# An antibody Fv against an anti-sigma factor antagonist

The surface we are looking at is a patchwork of strands, loops and helices, with nonpolar side chains set among charged ones. It belongs to our target, an anti-sigma factor antagonist from Rhodobacterales.

Here is the target: MNITSETTGDLQILTVHAQRIDAVAAIQFKDTVRELTADQDTAVVLDLSQVDFIDSSGLGAIVASMKQLGKERPLHLAGLTPIVSKVFALTRMERVFKIFKSPHEAVQIDEAKSA

And here is the starting Fv: VH: EVQLVESGGGLVQPGGSLRLSCAASGFKIKWRTMNWVRQAPGKGLEWVGEIRPKYLGGTTHYAESVKGRFTISRDDSKNSLYLQMNSLKTEDTAVYYCARLHSPSDGGPFLDDDEDPWGQGTTVTVSS VL: DIVMTQTPLSLSVTPGQPASISCKSSQSLVDSKGYTYLNWVLQKPGQSPQRLIYEASNRASGVPDRFSGSGSGTDFTLKISRVEAEDVGVYYCMQDLTRYTFGQGTKLEIK

The two are predicted to dock like this:
Amino acid sequence: MNITSETTGDLQILTVHAQRIDAVAAIQFKDTVRELTADQDTAVVLDLSQVDFIDSSGLGAIVASMKQLGKERPLHLAGLTPIVSKVFALTRMERVFKIFKSPHEAVQIDEAKSA
Amino acid sequence: EVQLVESGGGLVQPGGSLRLSCAASGFKIKWRTMNWVRQAPGKGLEWVGEIRPKYLGGTTHYAESVKGRFTISRDDSKNSLYLQMNSLKTEDTAVYYCARLHSPSDGGPFLDDDEDPWGQGTTVTVSS
Amino acid sequence: DIVMTQTPLSLSVTPGQPASISCKSSQSLVDSKGYTYLNWVLQKPGQSPQRLIYEASNRASGVPDRFSGSGSGTDFTLKISRVEAEDVGVYYCMQDLTRYTFGQGTKLEIK
């Protein structure tokens, strides 16, 4: 799976260059995130703006990636498409993950705390 | 074991200054919003302010009662939180707690075991 | 600022009896996503405060099931189905929609 990494200070943005995170892609997704975040001391934002489909295996891989960072390193999401956003709402995962409109919004989330 | 330990309280005259410290252990403050809360003698809890993680901009917010006089800072390498108090008033007399207050902006309710650790408090007395 | 008003400010309860504490906010604590920013905090004598309830009705980890929260919008209630001696202390409602504001506190005592 093609995932690119950009780091600014303590923030690492992982851009997922795939249309789907499903059962076929879930293991490779998790392994690629592990490789890109290894030996880093960063908070992680997954830019999912190119992703149009996530099934239960894909959702499980995202949760596993969060747990893989350890109890403390944050994993946040950004740029959810409308279809993926509905999956997160139906599964109540929007309560589990902090979700930004874009990866750069992370720096300004204090103005949007209650929005 | 998650622990927060405040220090630096004492007796100070009105108009004076004091700096409080909070040492954290059992977790890394660099990933967390940290808070100061105070309790005047015989009174209820009053939120003083917060400082967000550096990776989220490191911004601070304060209660109106302290804005412009108090400054919150963090040293993530020492796992420590600070409160600089200037232009102190008698109404600032209180026990000061540092706390990690869970917020929805930190990622949904209780994903991370949802503890709100508070320190034991340090006493500040502002009196002539 | 959001004002949080608690009633009663003091409560004396026979062990084993129920207790109920009300909290009213000066504005709605529900955002556009349906999240309710109302919490209940207990400060036991000589101890640091602890969160009991988050999002109006969810018990924090380790909180006994005799504690329950309810309400929405501006009106909230904490109930203790059977008060025990260890429940003594001061109960605060706290909003975290816009920064943080505590209610005045409700002191619970055992008769």

Every structure and binding effect you will see is a computed prediction, not an experimental result. Numbering is sequential along each chain; binder residues are marked VH or VL, and unmarked residues are the target's. Each round is compared with the parent sequence, our best design so far.

## The tyrosines and their neighbours

We begin with VL G34A and VL Y100G, and there is reason to expect that they make binding far weaker. In the parent, VL G34 has no steady partner, while VL Y100 hydrogen-bonds to K113, which a glycine has no side chain to reach. The variant cannot be placed reliably, so that explanation is an inference.

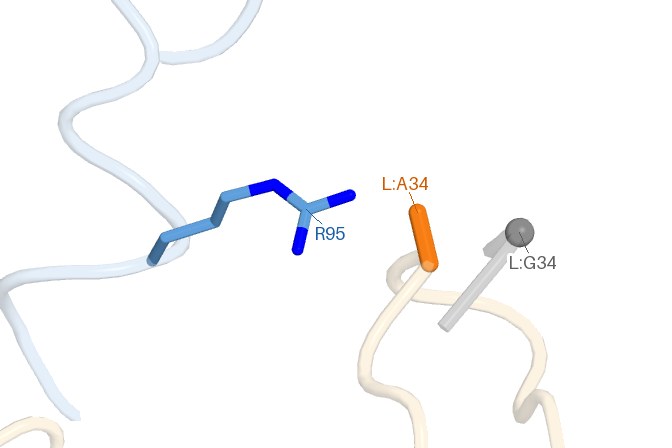
VL G34A near R95, laid onto the parent's pose, with the old residue gray, the new orange and the target blue. Each close-up shows one of several predicted models, with close polar atoms joined by dashes; the text counts only contacts that most of the models share.

The VH Y55N and VL Y35R changes are predicted to hurt binding badly. VH Y55 rests against L11, A43 and P74 and hydrogen-bonds to H76; VL Y35 lies against R95. No dependable pose emerges, but asparagine is probably too small, and arginine may repel R95.

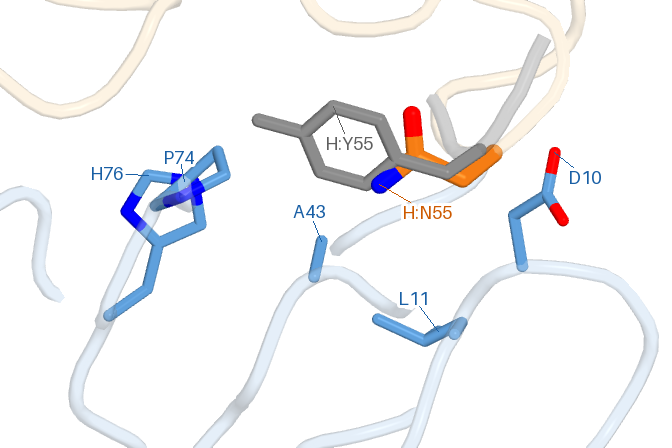
VH Y55N on the parent's pose, beside L11, A43, P74 and H76.

In the variant with VH F27R, VH K30E and VL Y35G, the modelled interaction is greatly weakened, and its geometry is uncertain. VH F27 only grazes E72, but VH K30 forms salt bridges with D10 and D41, which would presumably repel glutamate. Glycine also removes the ring beside R95.

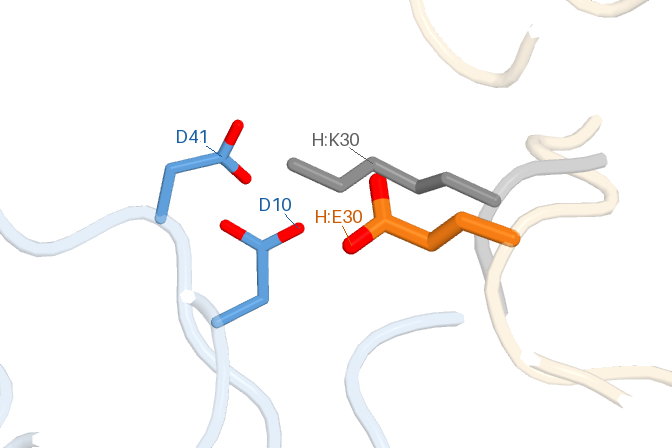
VH K30E on the parent's pose, beside D10 and D41.

Next we evaluate VH Y55F, VH G57A and VL Y37V. This Fv is predicted to bind far more weakly than the parent sequence, without a settled pose. VH G57 has no regular partner and VL Y37 merely brushes S114, so I suspect phenylalanine, which lacks a hydroxyl to offer H76.

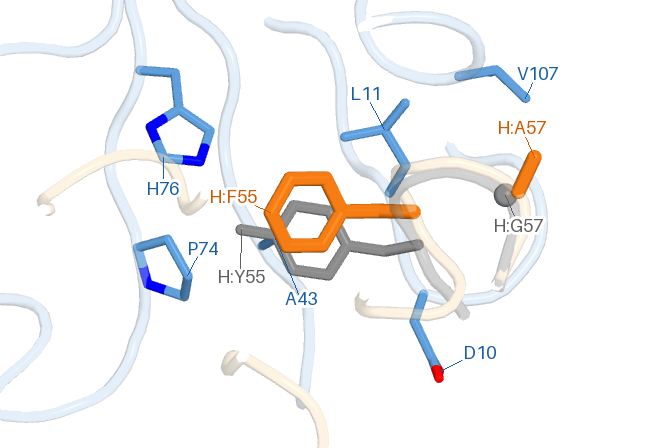
VH Y55F and VH G57A on the parent's pose, near L11, A43 and H76.

For VH R52W, VH L56R and VL Y100R, computed binding strength shrinks sharply. The parent residues respectively lean on D110, skim F100, A106 and I109, and hydrogen-bond to K113. Arginine may suit neither the nonpolar patch nor the lysine, though we have no trustworthy pose to check.

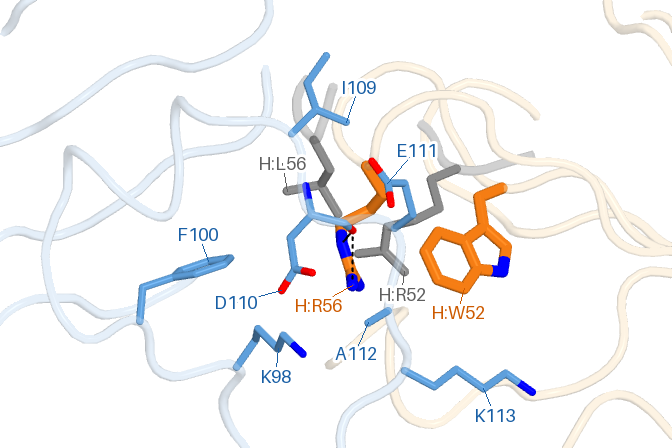
VH L56R and VH R52W near F100, I109, D110 and K113.

With VH R52I and VH F110L, we have reason to expect stronger binding. Isoleucine gives up arginine's contact with D110 and just grazes E111, while VH position 110 has no steady partner before or after. The contacts don't explain the gain. Both changes enter the parent sequence.

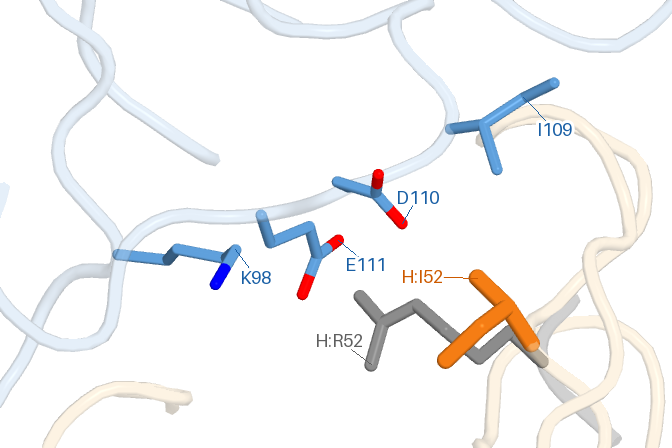
VH R52I near I109, D110 and E111.

## The VH loops facing D41, P74 and K98

Together, VH K28T, VH G107L and VL R99G are expected to hurt binding severely. VH K28 currently pairs with D41 and contacts E72, VH G107 skims R95 through K98, and VL R99 brushes K113. The new pose is unreliable, but threonine cannot keep the salt bridge, and leucine may crowd the surface.

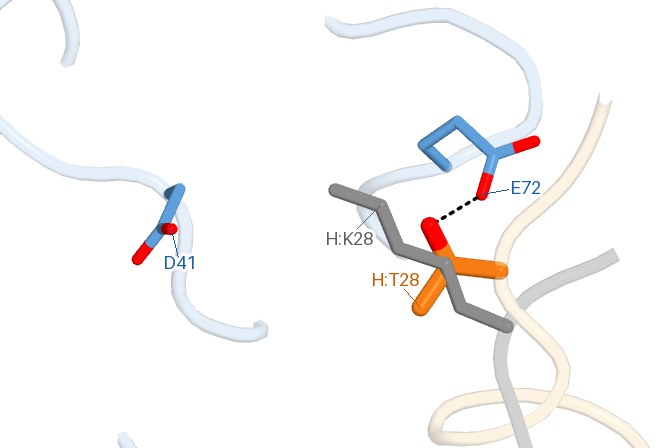
VH K28T near D41 and E72.

In the VH W31Y and VH L111Y variant, the predicted interaction is much weakened. Tryptophan spreads across D10, D41, T42, A43, E72 and P74. Tyrosine hydrogen-bonds to the backbone of D41 and A43 but covers only T42, A43 and P74, and VH K28 stops leaning on E72. VH position 111 has no steady contact in either design, so the smaller ring is the likelier cause.

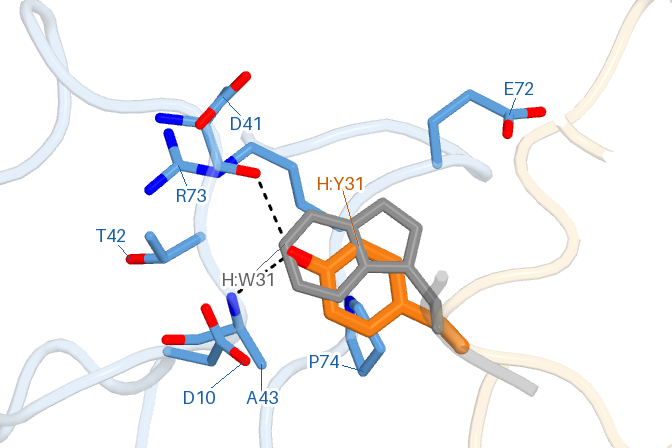
VH W31Y among D10, D41, T42, A43, E72 and P74.

Now we try VH L56Y, VH S103W and VH S105Y. Modelled binding is far weaker than the parent's, with no clear placement. VH L56 lightly touches the patch around F100 and I109, VH S103 has no steady partner, and VH S105 makes a backbone hydrogen bond with K98. Three aromatic rings may simply be too bulky.

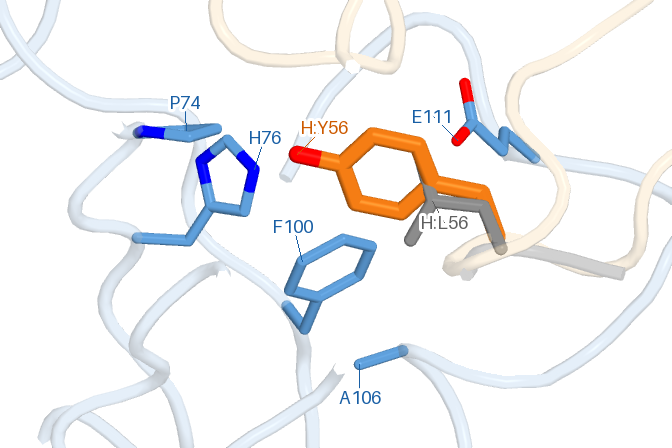
VH L56Y on the parent's pose, near H76, F100 and A106.

For VH S105E alone, predicted binding strength grows. The backbone hydrogen bond with K98 gives way to a salt bridge, a plausible source of the gain. The pose also shifts: VH K54 meets K113, while VH K28 leaves E72 and VH W31 leaves D41. We carry the glutamate forward.

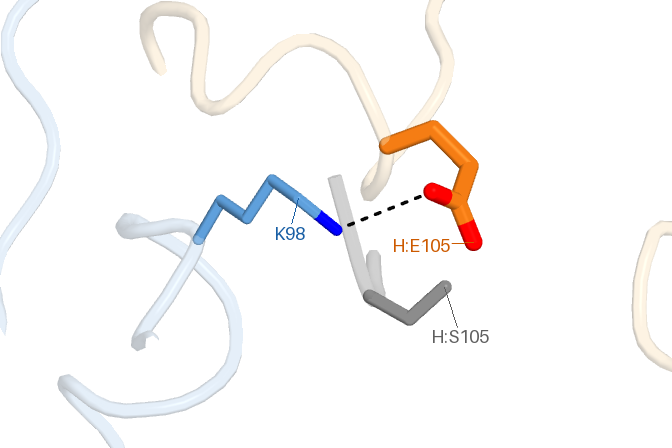
VH S105E beside K98, with the old binder laid onto the new pose.

There is reason to expect that VH K54Q and VH Y55W make binding much weaker. The lysine lies against K113, and the tyrosine touches L11 and A43 while hydrogen-bonding to H76. Tryptophan may fit poorly there, but without a credible pose we cannot say which change matters.

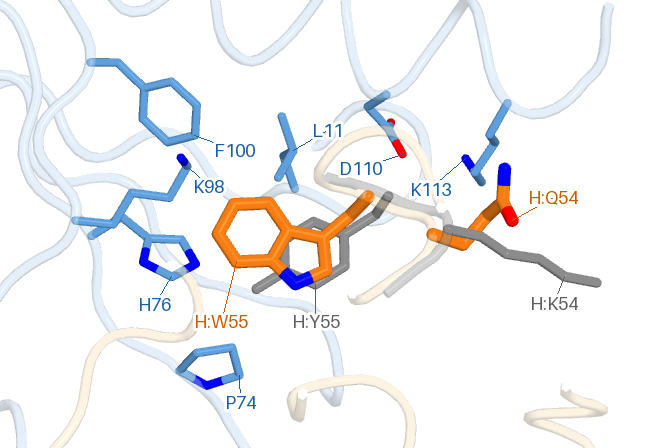
VH Y55W and VH K54Q on the parent's pose, near L11, H76 and K113.

The VH K30R, VH L56F and VH G107Y changes hurt computed binding greatly, leaving the pose in doubt. VH K30 pairs with D10, VH L56 rests on K98, and VH G107 grazes residues including M66, L75 and V96. Each replacement is larger, which suggests crowding.

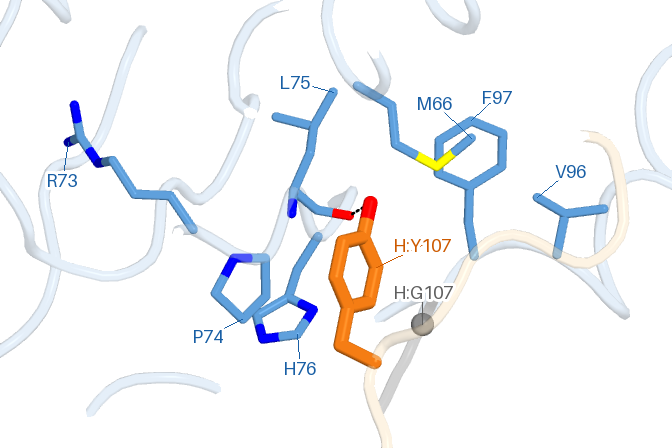
VH G107Y near M66, L75, H76 and V96.

In the variant with VH W31Y, VH K54S and VH D106Y, the modelled interaction is severely weakened. VH Y31 loses D10 and moves its hydrogen bond from the backbone of E72 to that of D41, and serine lets go of K113. VH Y106 settles on P74, which aspartate only brushed. But the pose shifts, separating VH E105 from K98, VL Y35 from R92 and VL Y37 from R95; those losses probably outweigh the gains.

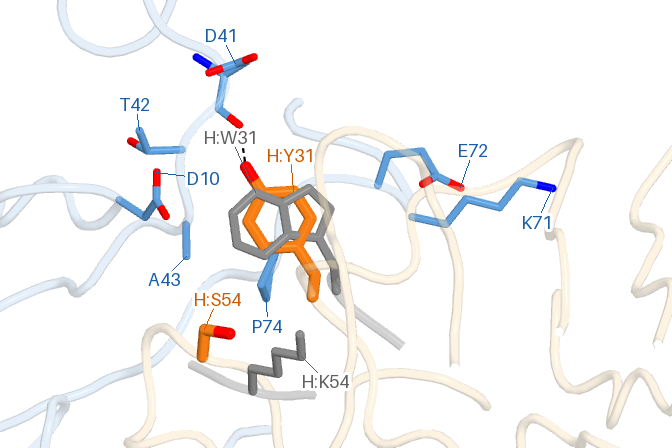
VH W31Y and VH K54S, with D10, D41, E72 and P74.

## CDR-H3 and the surface around R95

We turn to VH P104Y, VH D116E and VL E55D. This Fv is predicted to bind more strongly than the parent sequence. Where proline grazed K98, tyrosine lies against R95, and aromatic rings often suit arginine. VL D55 keeps the salt bridge to R95, and VH position 116 still has no steady partner. Elsewhere, VH Y55 reaches K113 and VH L110 reaches M66. We cannot apportion the credit, and all three changes go forward.

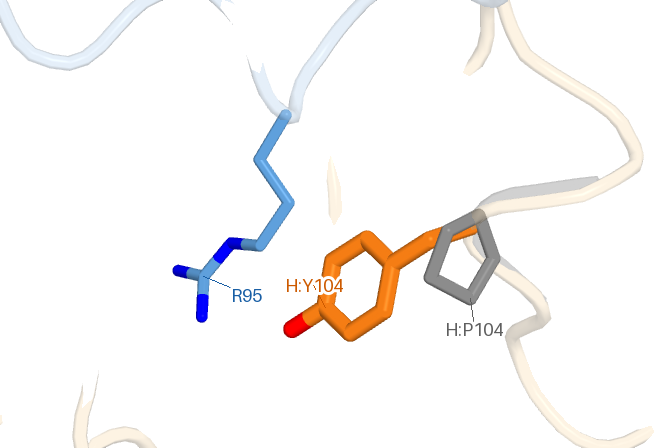
VH P104Y beside R95.

For VH K54E, VH Y104D and VH G108V, expected binding strength falls steeply. Aspartate stays against R95 and adds a salt bridge, as does VL D96. However, glutamate scarcely reaches K113, and valine grazes only V96 where glycine also skimmed M66 and L75. VH P109 meets M66, but VH L110 loses M66 and V96, and VH Y55 loses K113. The new charge pairs apparently cannot replace that packing.

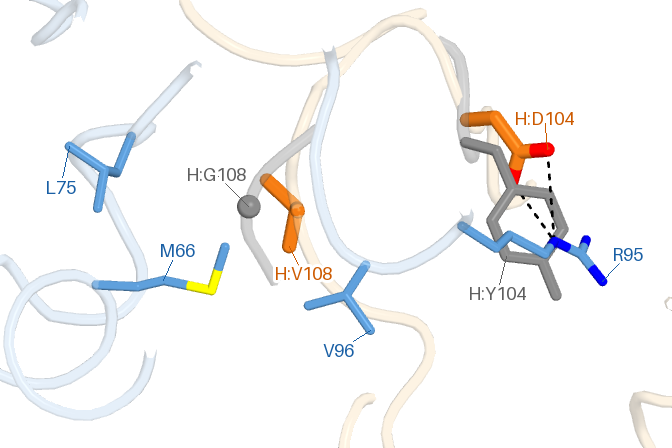
VH Y104D and VH G108V near M66, L75, R95 and V96.

With VH Y104Q, VH D106P and VH G107K, we can expect far weaker binding. Glutamine loses R95, proline brushes R95 and V96 instead of P74 and H76, and lysine makes only glancing contacts. The pose shifts, perhaps to accommodate the altered loop: CDR-H1 gains contacts with D41 and E72, but VH Y55, VH L56 and VH L110 lose K113, K98 and M66 respectively.

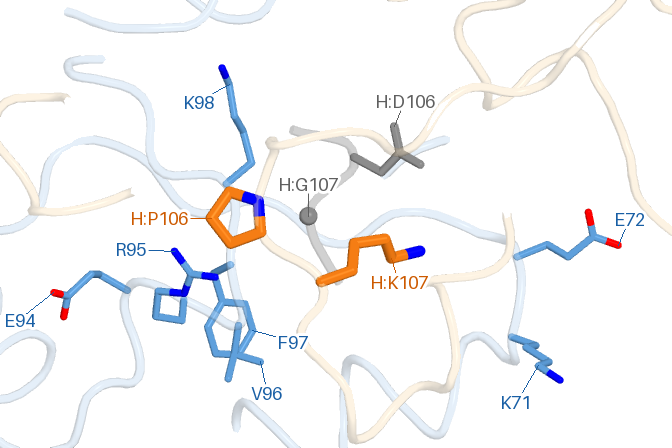
VH G107K and VH D106P near K71, E72, R95 and V96.

## The interface as a whole

Our best design carries VH R52I, VH P104Y, VH S105E, VH F110L, VH D116E and VL E55D. It has a confidently modelled interface and is predicted to bind far better than the start.

Here is its sequence: VH: EVQLVESGGGLVQPGGSLRLSCAASGFKIKWRTMNWVRQAPGKGLEWVGEIIPKYLGGTTHYAESVKGRFTISRDDSKNSLYLQMNSLKTEDTAVYYCARLHSYEDGGPLLDDDEEPWGQGTTVTVSS VL: DIVMTQTPLSLSVTPGQPASISCKSSQSLVDSKGYTYLNWVLQKPGQSPQRLIYDASNRASGVPDRFSGSGSGTDFTLKISRVEAEDVGVYYCMQDLTRYTFGQGTKLEIK

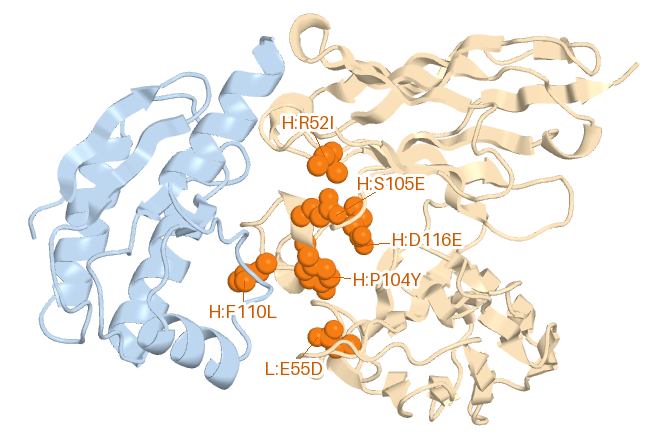
The final complex, target pale blue and binder pale orange, with side chains that differ from the start as orange spheres.

So what does this target want? The predictions favor a broad tryptophan at VH 31 over T42, A43 and P74, lysines at VH 28 and VH 30 facing D41 and D10, and a tyrosine at VH 55 bonding to H76. Around R95 they favor tyrosines at VH 104, VL 35 and VL 37, with an acid at VL 55. Leucine at VH 56 meets K98, and leucine at VH 110 covers M66 and V96. Glutamate at VH 105 is the only change favored in isolation, although its salt bridge is not among the final design's steady contacts.

Because the other changes come in groups, the cautions are less certain. The predictions argue against shrinking VH W31, replacing VH Y55, reversing the charge of VH K30 or VH K54, and adding bulk at VH L56 or VH G107.